# Fitting a helical minibinder to a DUF1844 protein

A lone tryptophan marks this site on the DUF1844 domain-containing protein, a surface that mixes oily side chains with amides and acids. Its partner here is a 65-residue minibinder with two helices joined by a loop.

Target sequence: MANEQQARPADVNEILMEMTQLMATMAWQKMGLQPDMATGQIHKDVQQAKTAVDVAAALAGFLEPQLDDDDRRQLRNMVSDLRINYVQQAGEGR

Starting binder: MRELEIFLEVLLNFLRLYRIILKFYRRNGSDSDPYRREFFFDYQKEQVRVAMKSFLKELRKEIRQ

Predicted complex (target, then binder):
Amino acid sequence: MANEQQARPADVNEILMEMTQLMATMAWQKMGLQPDMATGQIHKDVQQAKTAVDVAAALAGFLEPQLDDDDRRQLRNMVSDLRINYVQQAGEGR
Amino acid sequence: MRELEIFLEVLLNFLRLYRIILKFYRRNGSDSDPYRREFFFDYQKEQVRVAMKSFLKELRKEIRQ
Repeated sequence: MANEQQARPADVNEILMEMTQLMATMAWQKMGLQPDMATGQIHKDVQQAKTAVDVAAALAGFLEPQLDDDDRRQLRNMVSDLRINYVQQAGEGR
Repeated sequence: MRELEIFLEVLLNFLRLYRIILKFYRRNGSDSDPYRREFFFDYQKEQVRVAMKSFLKELRKEIRQ
């Protein structure tokens, strides 16, 4: 108990959350809706955006059973917003 | 105006997931883990900083009129 200031075993669900957030962030950037982290400029790439959205959605799906109703709804809303925006960005110019 | 709407949508969705992540960390006691704090939270702070700079640039353009 007193050594609780030390590192703890990684929790897979925490890692899933972190990966979901990173992929969602990448999705926004690759959709051209947020500046690229490395350059600070817009670098739209809808092919990479699709990958990031699909991965974020899949990771979120593994987390949903572990969330309470309000958190699950918020996660589903985030995924829905990613998908809606992806369709809009991939369809522009068509 | 459209850039402002996009910025707010992205920020809202970032905060949705960020809040959920913080709840998980508190339940597991991971919010005091130095490795988790430095690796994940420092990255998230920088991402917000870059997005905020872009937002402020857009506000300056609109205030110019």

All structures and binding outcomes here are model predictions, so experiments might disagree. Each step makes one or more swaps in the current lead, the best binder so far, and they carry forward only if the variant becomes the lead.

## The first helix

Problem 1: Is the binder worse than the starting design after F to D at position 14?

Solution: Yes, it is predicted to bind worse. Binder F14 rests against target Q21, while the variant has no reliable modelled placement. Trading a ring for a short, charged side chain probably costs packing.

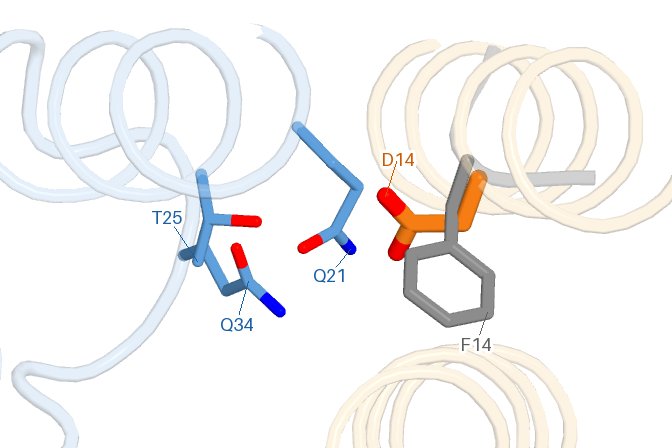
F to D at position 14 near target Q21, T25 and Q34, with the old side chain gray, the new one orange and the target's residues blue. Here and below, any dashes link polar atoms that lie close in one sampled model; some don't hold up in repeat predictions, and the text doesn't count them.

Problem 2: You need a binder at least as good as the current lead. Does L to Y at position 17, with Y to N at 25, clear that bar?

Solution: No, its predicted binding falls short. Binder L17 sits against target T20 and Q21, and binder Y25 touches target E14 and hydrogen-bonds to E18. The variant's placement is uncertain, so crowding at 17 and lost reach at 25 are only possibilities.

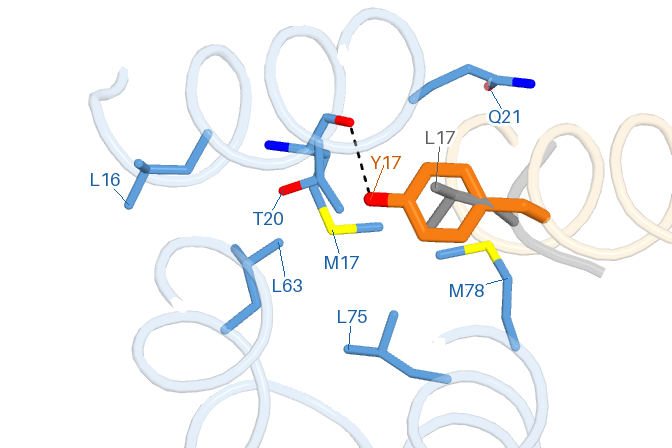
L to Y at position 17, among target M17, T20, Q21, L75 and M78.

Problem 3: What is the effect of N to L at position 13 with Y to H at 18?

Solution: Negative, by prediction. Binder N13 nestles against target W28 and M78 and hydrogen-bonds to D81, which a leucine side chain cannot do. Binder Y18 only grazes target Q21. Without a dependable structure, the cause stays open.

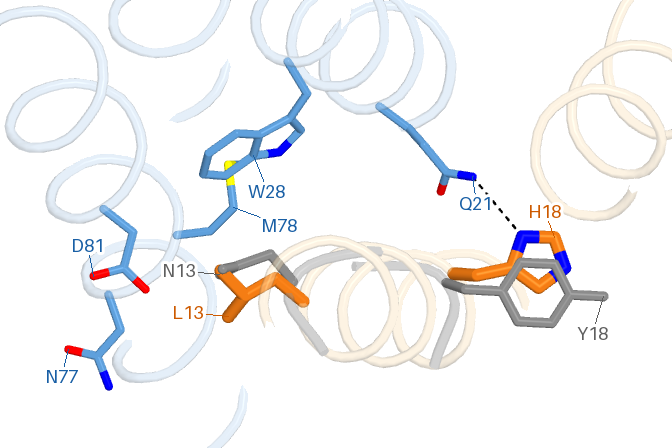
N to L at position 13 and Y to H at 18, with target Q21, W28, M78 and D81.

Problem 4: Is the binder worse after N to K at position 13, R to Y at 19 and Y to H at 25?

Solution: Yes, computed binding is weaker, and its placement is again unclear. The swaps replace the partners of three target acids: D81, D71 and E18, respectively. Any could matter, and neutral tyrosine cannot reproduce the salt bridge of binder R19.

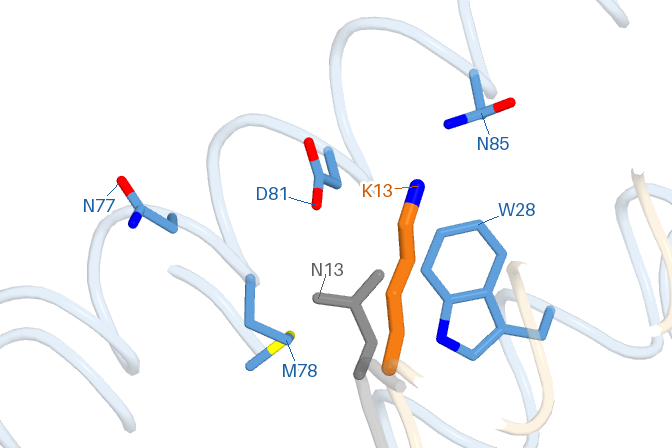
N to K at position 13, near target W28, D81 and N85.

## The second helix and the rim of the site

Problem 5: Does R to Q at position 37, with S to F at 54, at least match the current lead?

Solution: Yes, and it far surpasses it in predicted binding, becoming the current lead. Binder S54 touches only target P35, whereas the phenylalanine also reaches I42 in that target loop. Binder Q37 hydrogen-bonds to target E14, where arginine had no lasting partner, and binder S30 gives up its bond to that acid. A ring plausibly suits the oily loop patch, but neither swap is tested alone.

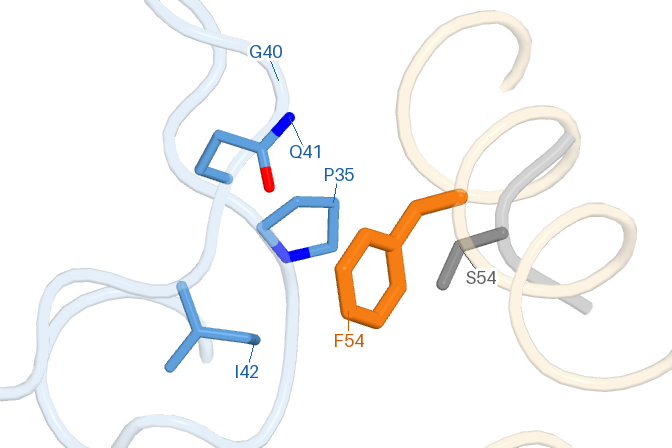
S to F at position 54, beside target P35 and I42.

Problem 6: What is the effect of E to M at position 9 with F to L at 54?

Solution: Strongly negative in the model. Binder E9 lies near the like-charged target D81 but hydrogen-bonds to target N85. Methionine trades that bond for packing against target W28 and N85. Binder L54 still touches target P35 and I42, though perhaps less fully than a ring.

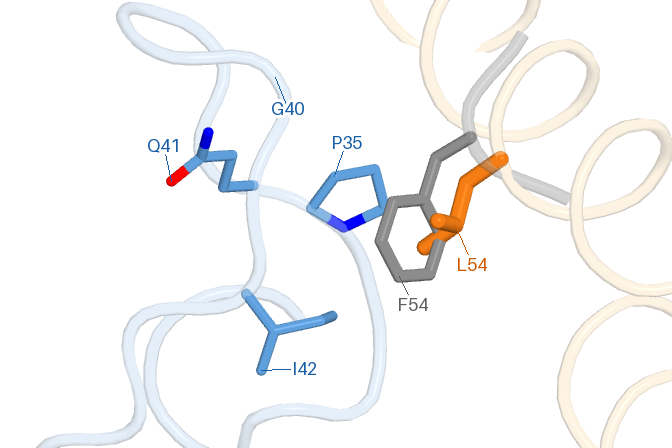
F to L at position 54, beside target P35 and I42.

Problem 7: Is the binder worse after E to L at position 9 and V to N at 50?

Solution: Yes, it is expected to bind worse. Binder L9 leans on target W28 and D81 but loses the bond to N85. Binder V50 covers target P35 and M37, while asparagine scarcely reaches the proline. Either loss could be responsible.

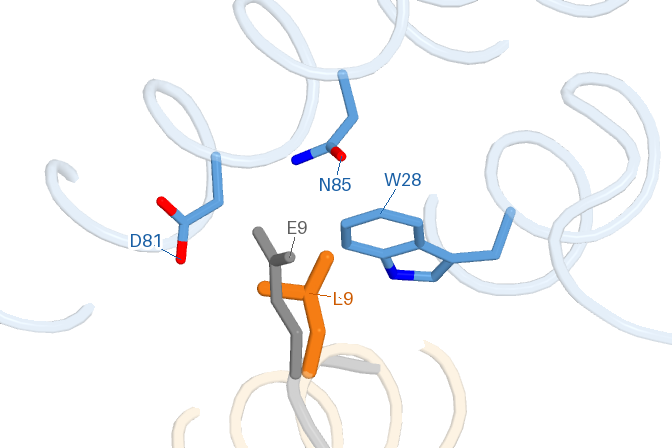
E to L at position 9, with target W28, D81 and N85.

Problem 8: Does a variant with Y to I at position 25, R to N at 27 and F to Y at 54 hold level with the current lead?

Solution: No, predicted binding falls far short. Binder I25 still touches target E14 but lacks the hydroxyl to bond with target E18. Position 27 loses only glancing contacts, and binder Y54 stays on target P35 and I42. The missing bond is a plausible cause, as is a new hydroxyl near the oily patch.

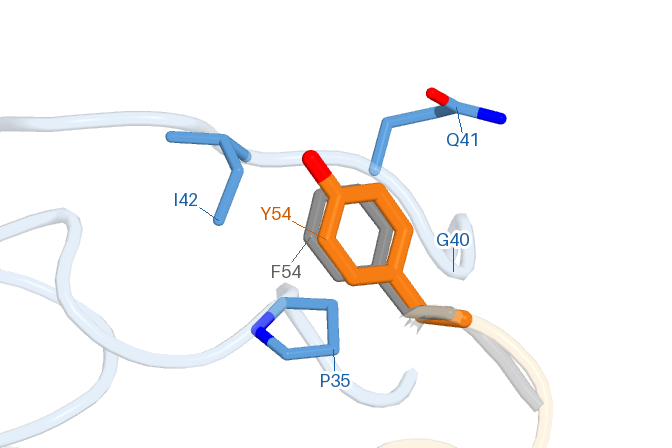
F to Y at position 54, beside target P35 and I42.

Problem 9: What is the effect of I to R at position 6 with S to L at 32?

Solution: Negative, as computed. Binder R6 keeps the contact with target L33 but brings a charge to that hydrophobic spot. In the binder's loop, S32 hydrogen-bonds to target E14, whereas leucine merely brushes target Q5.

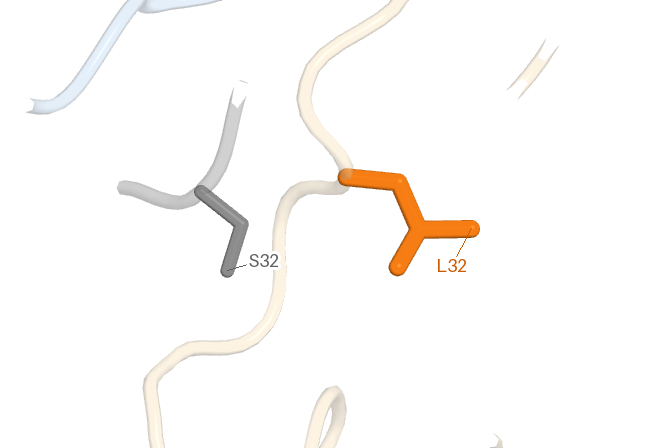
S to L at position 32, with the old binder laid onto the new pose.

## Aromatic rings along the target's first helix

Problem 10: Is the binder worse after F to Y at position 24?

Solution: No, it is predicted to bind better and becomes the current lead. The ring stays against target E14 and M17, leaves target N13 and L67, and gains a hydrogen bond to target D11. The added hydroxyl probably suits this boundary between oily and acidic surface.

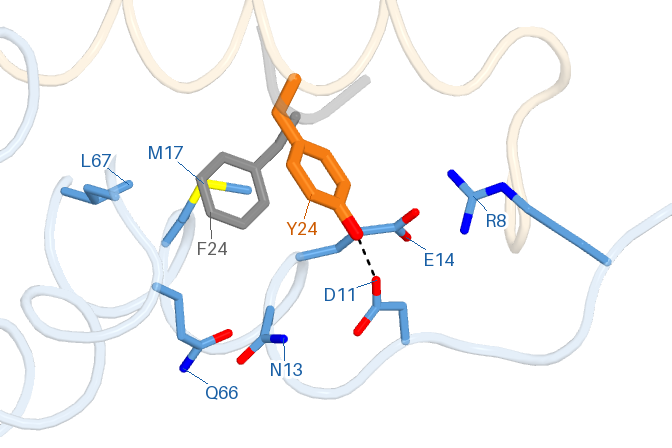
F to Y at position 24, among target D11, N13, E14, M17 and L67.

Problem 11: Does F to Y at position 40 give a binder at least as good as the current lead?

Solution: No, modelled binding drops sharply. Binder F40 lies across target E18, Q21 and L22. Tyrosine hydrogen-bonds to target Q21 but leaves L22, and binder Y24 loses its bond to target D11. The hydroxyl may shift a well-seated ring, costing more than the new bond returns.

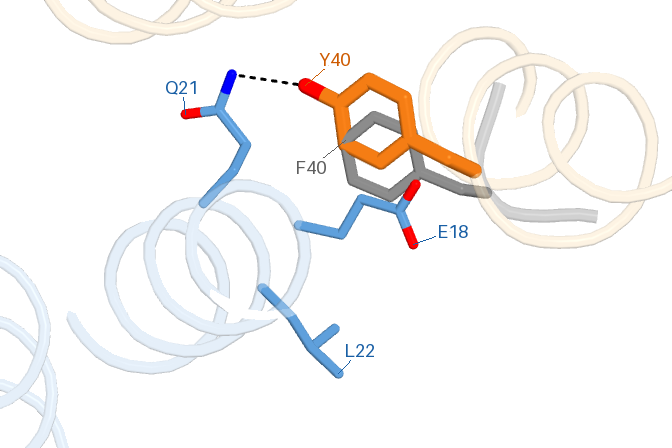
F to Y at position 40, with target E18, Q21 and L22.

## The central face and the binder's loop

Problem 12: What is the effect of V to I at position 10, L to E at 12 and E to G at 46?

Solution: Negative, the model predicts. Binder I10 adds target L33 to its contacts with W28 and Q34, and position 12 has no stable partner either way. Binder G46 nearly loses touch with target M37, and glycine may also loosen the helix.

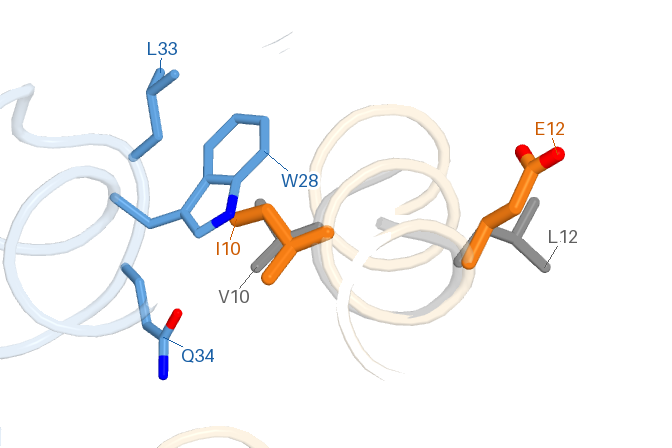
V to I at position 10 and L to E at 12, with target W28, L33 and Q34.

Problem 13: Is the binder worse after S to G at position 32?

Solution: Yes, predicted binding weakens. In the current lead, S32 rests on target R8. Glycine loses that contact, and the bond from binder Y24 to target D11 also disappears, perhaps because the loop sits differently.

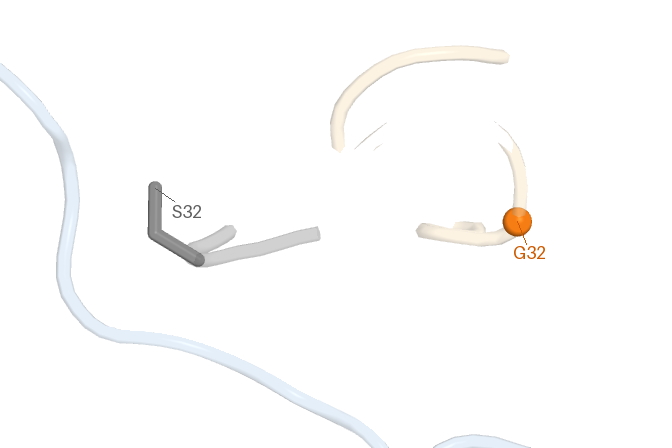
S to G at position 32, with the old binder overlaid on the new pose.

Problem 14: Do V to I at position 10, L to F at 17 and R to K at 60 together meet the current lead's standard?

Solution: No, computed binding falls short. Binder I10 again adds target L33, and position 60 makes no lasting contact. Binder F17 keeps leucine's partners, target T20, Q21, L75 and M78, and adds M17. However, binder N13 slips off target W28 and M78, and binder E9 loses its bond to target N85, suggesting that the extra bulk displaces neighbours.

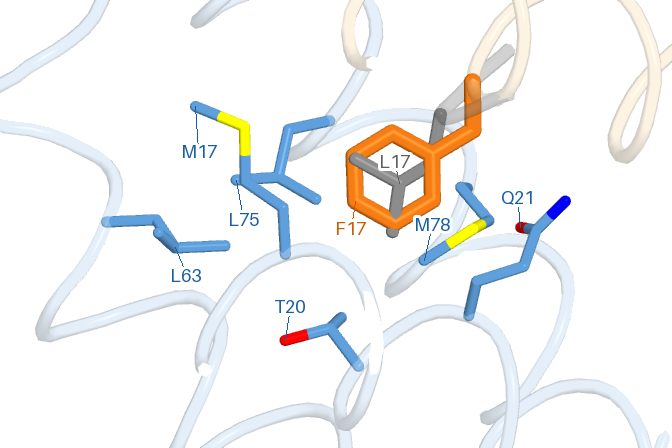
L to F at position 17, among target M17, T20, Q21, L75 and M78.

Problem 15: What is the effect of L to F at position 17 with E to V at 58?

Solution: Strongly negative, by prediction. Position 58 has no steady partner before or after, and binder F17 touches the same residues as leucine. Yet binder R16 loses its hydrogen bond to target Q74 and its salt bridge to D81. Crowding is again plausible, though valine could also weaken the second helix.

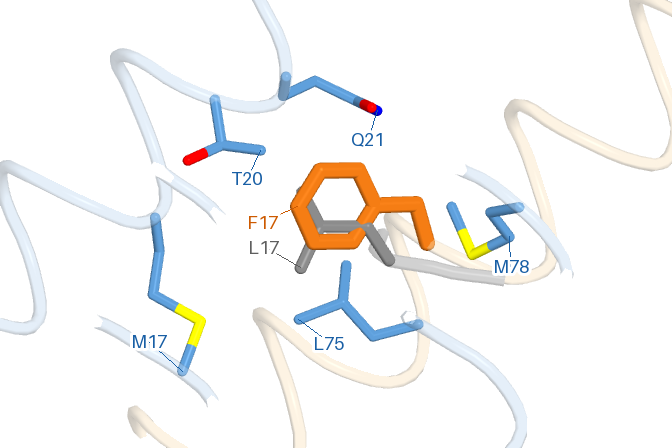
L to F at position 17, with target T20, Q21, L75 and M78.

Problem 16: Is the binder worse after K to R at position 23, G to P at 29 and S to G at 30?

Solution: No, it is predicted to bind better, and all three swaps enter the current lead. Binder R23 keeps the salt bridge to target D71 but not the one to D68. Binder P29 gains a backbone hydrogen bond to target R8 as position 30 loses one. Binder D31 now pairs backbone to backbone with target Q6 and R8, and binder Y24 bonds to target E14. Rigid proline beside flexible glycine may shape a turn that fits, although no swap is isolated.

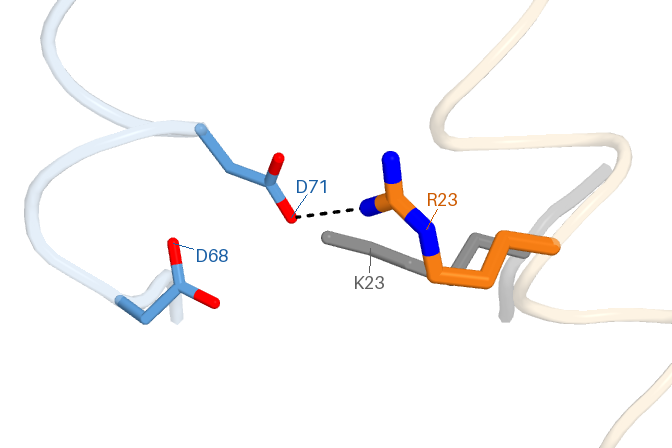
K to R at position 23, near target D68 and D71.

Problem 17: Does F to D at position 14, with L to F at 17, at least equal the current lead?

Solution: No, expected binding is far weaker. Binder D14 replaces packing against target Q21 with hydrogen bonds to Q21 and T25, while binder F17 keeps leucine's partners. Binder N13 loses target W28, and binder E9 loses its bond to target N85. Burying a charge and enlarging its neighbour may both be costly.

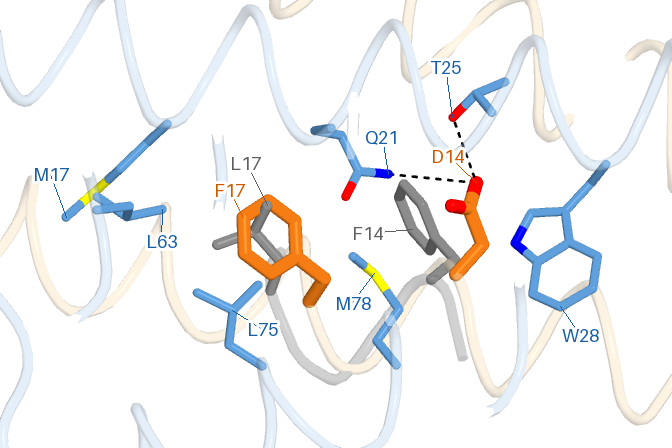
F to D at position 14 and L to F at 17, among target Q21, T25, W28, L75 and M78.

## The whole interface

The best design is the lead from step 16, predicted to bind far better than the start. It carries the binder's new R23, Y24, P29, G30, Q37 and F54.

Final binder: MRELEIFLEVLLNFLRLYRIILRYYRRNPGDSDPYRQEFFFDYQKEQVRVAMKFFLKELRKEIRQ

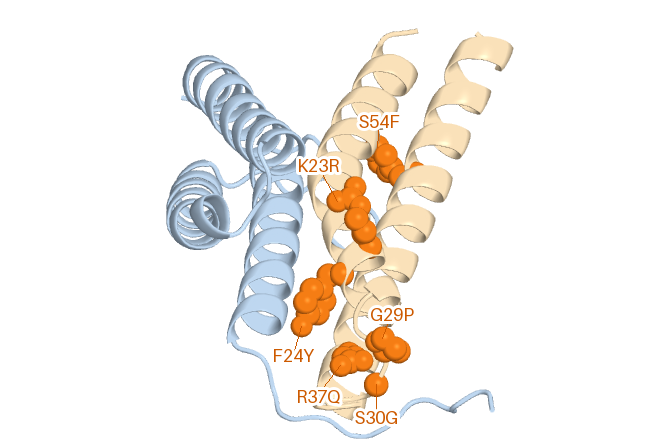
The final complex, with the target pale blue, the binder pale orange and side chains that differ from the start as orange spheres.

Along the binder's first helix, the predictions favor hydrophobic F14 and modestly sized L17 against target Q21. They also favor keeping polar partners around them: binder E9 for target N85, binder N13 and R16 for target D81, and a positive side chain at 23 for target D71. Tyrosines at binder positions 24 and 25 offer both packing and hydrogen bonds to the target's acidic stretch from D11 to E18.

On the second helix, the favored design has phenylalanine at 40 over target L22, and valine at 50 and phenylalanine at 54 over target P35, M37 and I42. Its loop, with P29, G30 and S32, lies along the target's N-terminal segment.

The predictions argue against aspartate at binder position 14, glycine at 32 and tyrosine at 40, each tested alone. Less certainly, because the swaps come in groups, they also discourage oily residues at 9, aromatic rings at 17 and removing the tyrosine at 25.